Shaping a minibinder for archaeal ribonuclease M5

The target, ribonuclease M5 from Archaea: MDYEQTLEELEEVLTELREENKTVPIIVEGDKDIAALRKLEMPGEIIRFNKGRSVPDFCDIIAQKHKNIILLTDWDWRGNRLCLSIKKHLENYVNCNLKYREVFTKRSICRTVEGLPSWIETLKNKIHPE

The starting binder, 87 residues long: NNKLPYGKGGLPPETEEDVEMLKFAARFAEEAEKMPYISPEYLKDTKEMIEFLEKALDEKPLTQDQYEVSVEVRDRLKVIKKRKLAQ

Modelled complex:
């Protein structure tokens, strides 16, 4: 793995994500994902999927309030299923941006949004060892 | 025999998610087979994928090709599940 190129790509994607998040909410699975994204300096609204609601009910709420969202569920088995289900329920109502998730999936050994800050720190240490 | 009443023929749009998850499970199995031990994260996903595939094989309208791939991937994941955890 080319660590320098990987870090560069992740930092570019994070810069774009911060800019878009100023006006577009990010959808995540849990509170630890919110905390991770705040560590990565996301400035805007982050909405946690409410496990007390069905996917259709959650999506109805999203569609009432938003015309654009950023889907950023984890890229483990359950996160992939949730992402596809949300996308399917919203595809005719809300523009769902998955491009950041796709880059994180390809460029990360971690399988969760929660793991991104640690992965980025690992990359920095690989490039600039002590 | 007739394991699924409509395991043959064209798929309706509602099975598109299942196709994508089958593809994900197949890629996961190929990656995991290269590892001599299984991490806890991979073990958790392996168990969930087996559960998904067993339900699909029992209940879902699969094409013949999807059925055959699902059996193969499930069987490969069962082997992966039996590996020792990474220490």

The site combines the target's helical residues W77, R78, N80, R81, L84, S85 and K88 with its loop residues W75, D76, R111 and T112. At the start, the binder meets it with E20, M21 and F24 from helix 1, and Y42, D45, E48, M49 and F52 from helix 2. Every structure and binding outcome here is a model's prediction, and none has been measured in the lab.

1. What does M21→Q do in the binder's first helix? Prediction: affinity falls. The methionine lies against target W77, N80, R81 and L84, whereas the glutamine mutant cannot be placed with confidence. A polar amide probably substitutes poorly for a greasy side chain here.

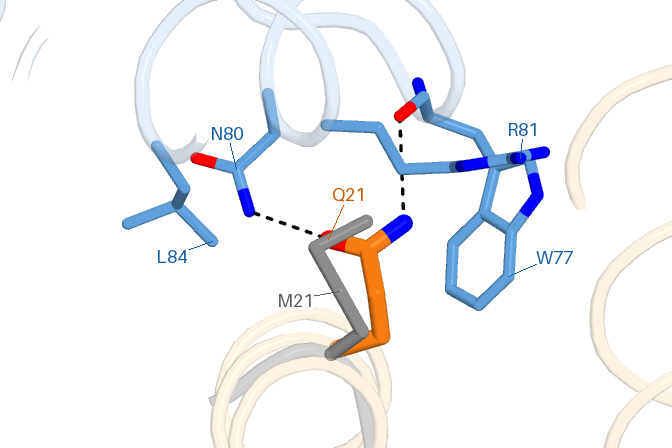
M21→Q beside target W77, N80, R81 and L84, with the old side chain gray, the new one orange and target residues blue. These views use one predicted model apiece and draw its polar contacts as dashes; a bond that most other predictions lack is treated as absent in the text.

2. How about P13→V in a binder loop with A25→G in helix 1? Prediction: the mutant is less likely to bind than the start. P13 has no lasting target contact, A25 only grazes target W77, and the new pose is uncertain. Glycine may loosen the helix, though either replacement could be responsible.

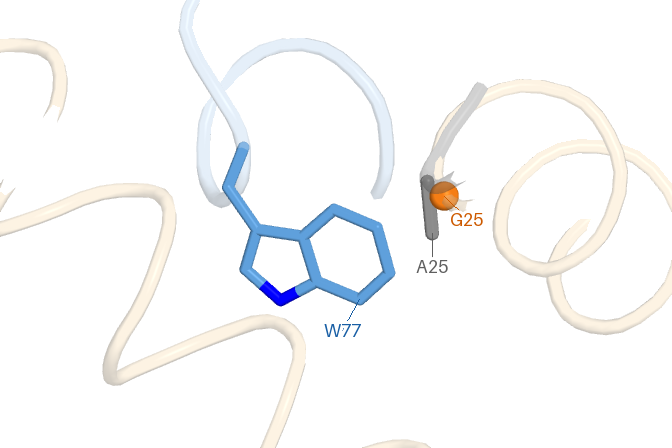
A25→G near target W77, overlaid on the earlier pose.

3. What happens with P13→T alone? Prediction: binding is weaker than at the start. No reliable pose emerges, and the contacts do not explain why, since this loop proline has no steady hold on the target.

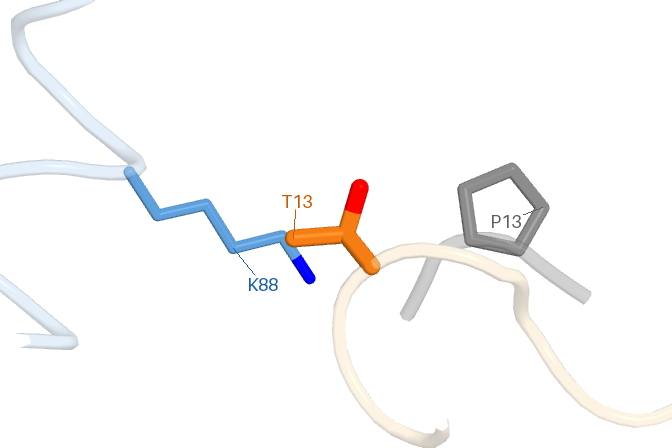
P13→T with target K88, overlaid on the earlier pose.

4. What if M21→W is paired with F52→L? Prediction: affinity decreases from the start. Both original binder residues rest on target W77, and the model cannot settle on a pose without them. Tryptophan may crowd the interface, or leucine may cover too little of the target's ring.

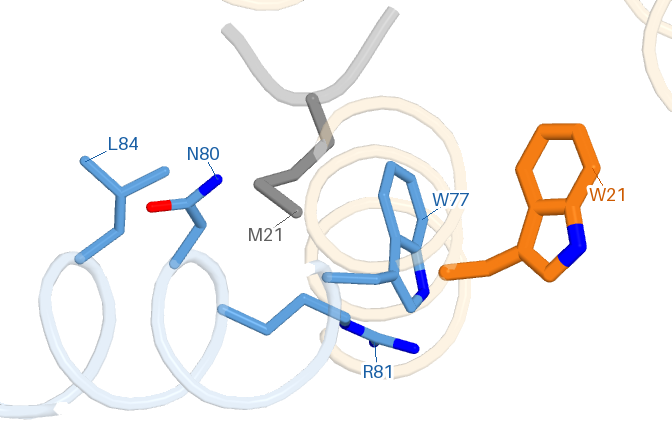
M21→W with target W77, N80, R81 and L84, overlaid on the earlier pose.

5. How does helix 2 take E48→W and F52→Y? Prediction: this mutant binds worse than the start. Binder E48 and F52 both flank target W77, and their replacements leave the docking unresolved. Added bulk is a plausible cause, as is the lost negative charge.

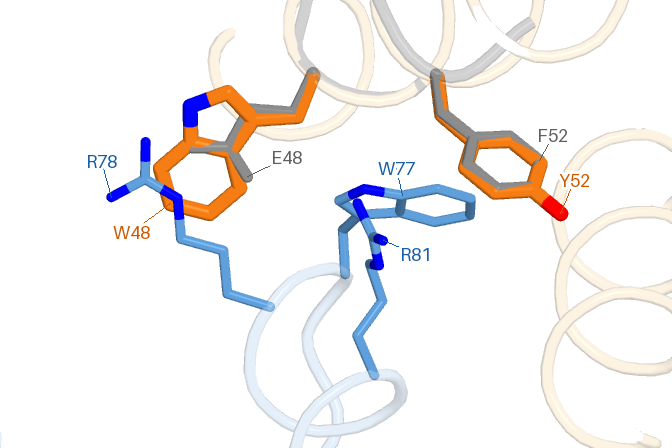
E48→W and F52→Y with target W77, R78 and R81, overlaid on the earlier pose.

6. And E20→W with F24→H in helix 1? Prediction: binding is less likely, so the start remains the best design so far. Binder E20 touches target L84 and binder F24 touches target N80, but the mutant has no dependable pose. The larger tryptophan or the more polar histidine may upset that fit.

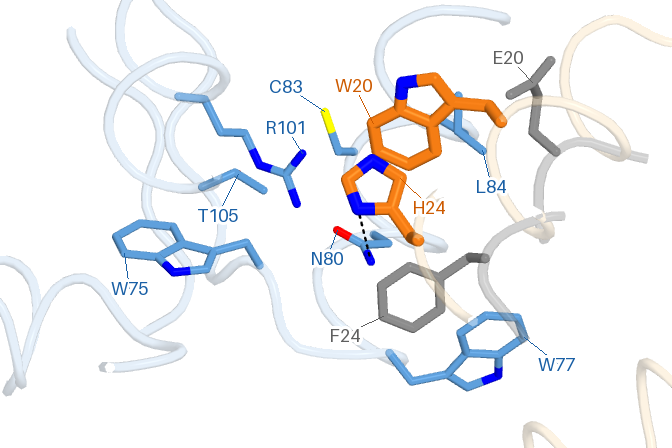
E20→W and F24H's histidine beside target residues including W75, W77, N80 and L84.

7. What comes of E41→H and Y42→D in helix 2? Prediction: affinity rises, and both replacements carry forward. Where binder E41 has no steady partner, H41 rests against target D76 and hydrogen-bonds to it. Binder D42 trades tyrosine's packing on target R111 for a salt bridge, and binder F24 gains contact with target D76. Together the replacements seem to match the charges on these target loops better.

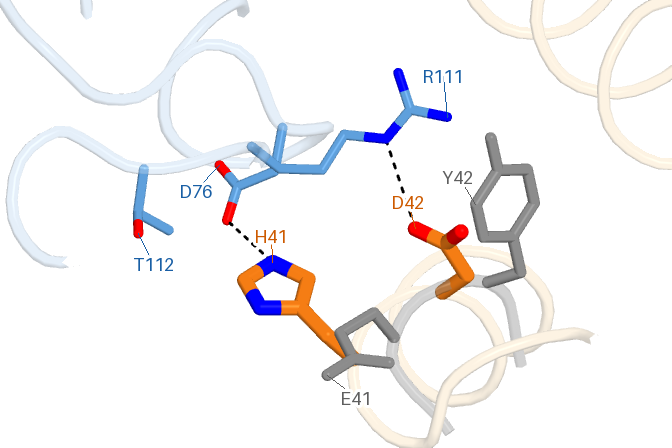
E41→H and Y42→D beside target D76, R111 and T112.

8. What does E14→M do in a binder loop? Prediction: the mutant binds more tightly and becomes the best design so far. Neither side chain consistently touches the target, so the contacts leave this gain unexplained.

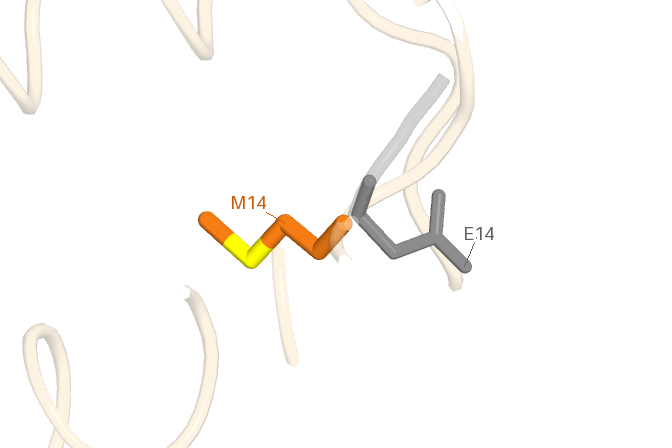
E14→M, with no target residue close enough to draw.

9. How do E20→Y and D45→P fare together? Prediction: affinity falls sharply. Binder Y20 reaches target N80 and L84, where the glutamate only brushes L84. But P45 loses the aspartate's hydrogen bond to the backbone of target W77, binder H41 lets go of target D76, and binder E48 comes off W77. Proline probably distorts helix 2, although the pair does not isolate its effect.

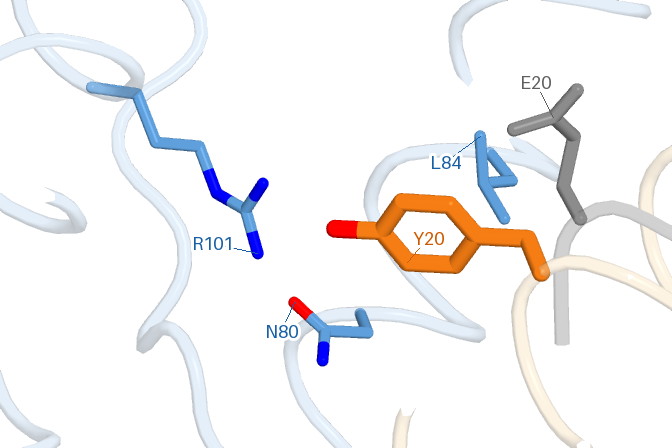
E20→Y beside target N80, L84 and R101.

10. What about shortening an acid with E48→D? Prediction: affinity is about unchanged, and E48 stays. The binder's glutamate lies against target W77 while aspartate hardly reaches it, suggesting that this bit of packing contributes little.

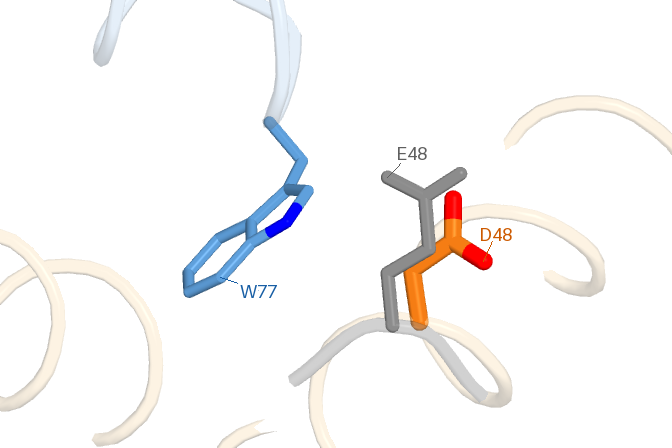
E48→D beside target W77.

11. What follows from P5→E in a binder loop and K84→A in its third helix? Prediction: affinity increases, and both join the best design so far. Neither position holds a target contact before or after, so there is no direct explanation. The pair does make the binder more negative, which might suit an arginine-rich site.

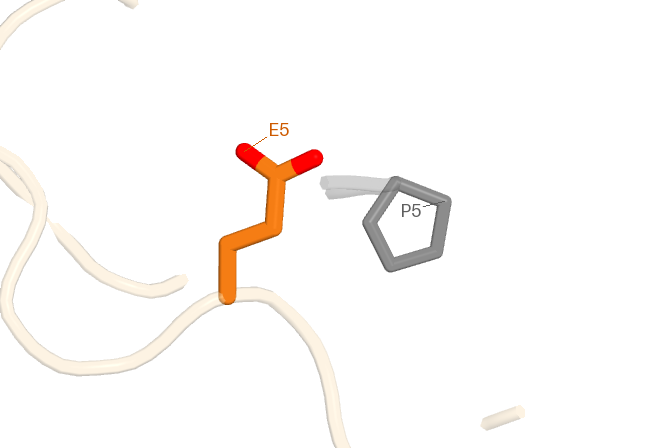
P5→E, with the old binder overlaid on the new pose and no target residue close enough to draw.

12. How does helix 1 respond to D18→S and M21→R? Prediction: the mutant binds more weakly. Binder position 18 has no steady contact either way. R21 keeps methionine's packing on target W77 and R81, but loses N80 and L84 and brings a positive charge near R81, a likely penalty. Elsewhere, binder E17 gains a salt bridge to R81, while target R78 loses both its bridge to binder E48 and its like-charged neighbor, binder K44.

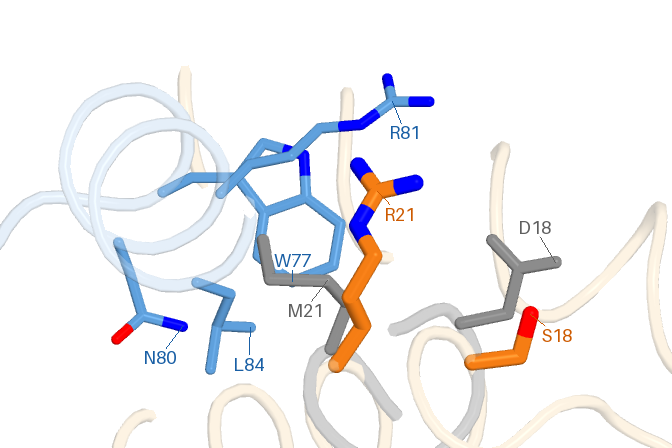
M21→R and D18→S with target W77, N80, R81 and L84.

13. What if M21→Y comes with E48→R? Prediction: binding is far less likely. In the best design so far, M21 nestles among target W77, N80, R81 and L84, and E48 touches W77 and forms a salt bridge with target R78. The mutant yields no trustworthy pose. Tyrosine may fit badly, and arginine may repel R78.

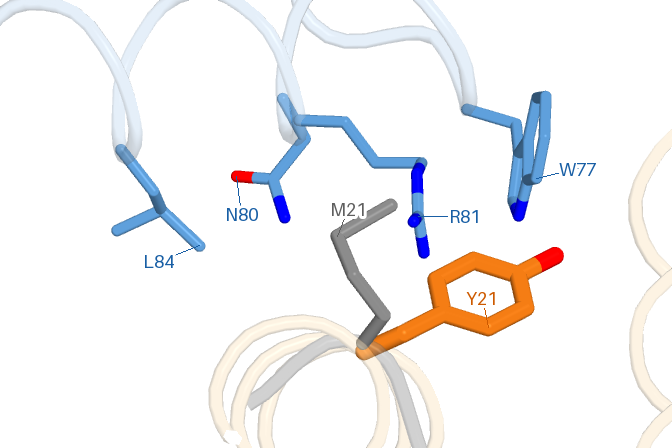
M21→Y beside target W77, N80, R81 and L84.

14. What is the effect of D45→S in helix 2? Prediction: affinity decreases. The binder's aspartate presses on target W77 and hydrogen-bonds to its backbone, while serine only skims target D76 and W77. Those lost interactions apparently outweigh any relief from removing a negative charge beside D76.

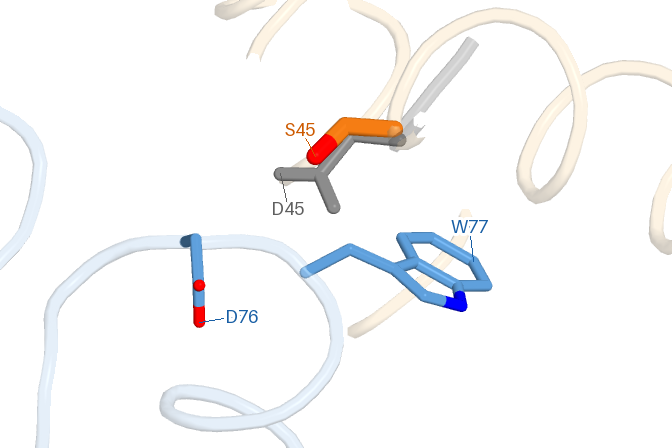
D45→S beside target D76 and W77.

15. Where do H41→E and D42→F lead? Prediction: the mutant binds far worse. Binder position 41 loses its hydrogen bond and packing with target D76, and F42 leans on target R111 with no salt bridge. This roughly reverses mutant 7 and supports the idea that these loops favor complementary polar partners.

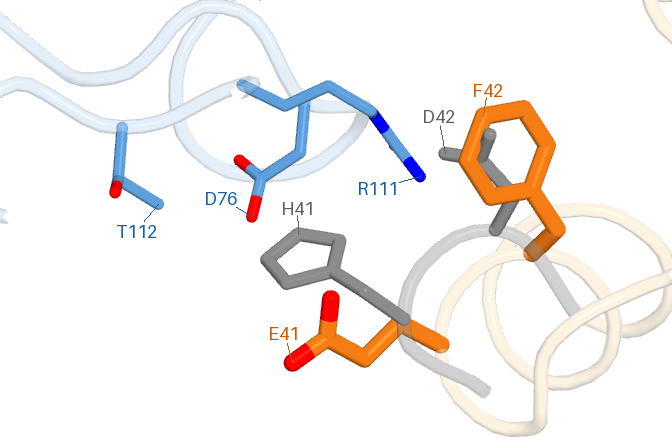
H41→E and D42→F beside target D76, R111 and T112.

16. How does E20→L compare with the best design so far? Prediction: binding weakens. Both binder side chains touch target L84, and binder E17 even gains a salt bridge to target K88. The contacts do not account for the drop, though losing an acid near a basic site may matter.

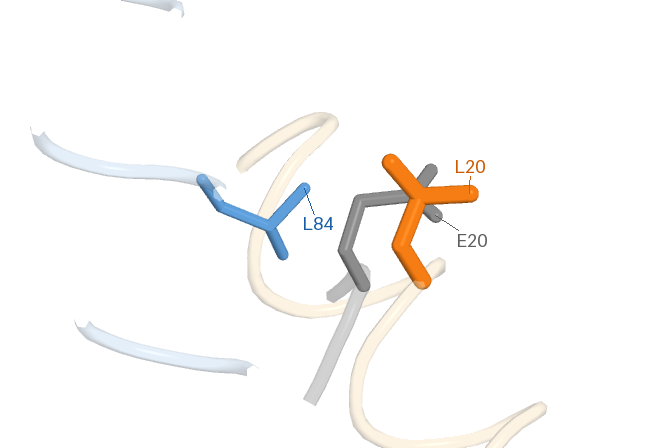
E20→L beside target L84.

17. What do M21→W and D45→F do together? Prediction: affinity falls steeply. The replacements remove the methionine that sits against the target helix and the aspartate that bonds to the backbone of target W77, and no convincing pose remains. The large rings may be too bulky for these positions.

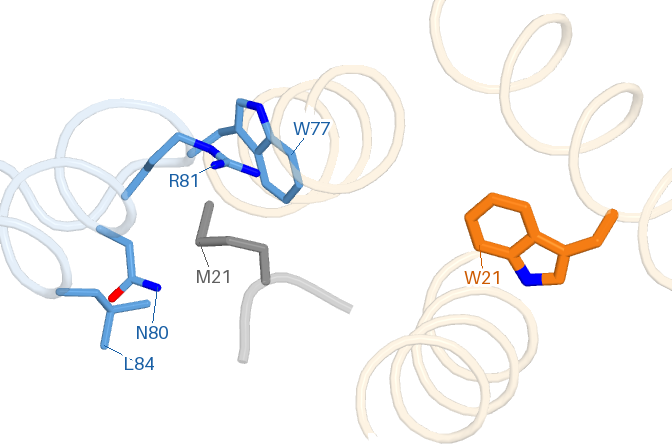
M21→W with target W77, N80, R81 and L84, overlaid on the earlier pose.

The best design overall is mutant 11, which carries P5→E, E14→M, E41→H, Y42→D and K84→A. It has a confidently modelled interface and is predicted to bind far better than the start.

Its sequence: NNKLEYGKGGLPPMTEEDVEMLKFAARFAEEAEKMPYISPHDLKDTKEMIEFLEKALDEKPLTQDQYEVSVEVRDRLKVIKKRALAQ

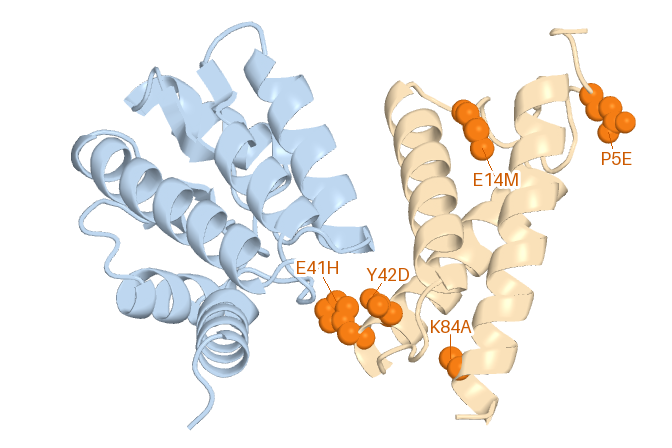
The final complex, with the target pale blue, the binder pale orange and side chains that differ from the start as orange spheres.

The predictions favor a binder that wraps target W77 in hydrophobic side chains, here M21, F24, M49 and F52. Flexible, nonpolar methionine looks best at position 21, where every mutant with a polar, charged or aromatic residue is predicted to bind worse, though only glutamine is tested alone.

Around that core, the model prefers matched polar partners: binder H41 for target D76, D42 for target R111, and D45 for the backbone of target W77. It also favors glutamate over leucine at binder position 20 and accepts either acid at 48. The replacements at binder positions 5, 14 and 84 accompany predicted gains without steady contacts, and P13 appears worth keeping. The things to avoid, judging partly from paired replacements, are bulkier rings around target W77, positive charges facing target R78 or R81, and proline or glycine within the binding helices.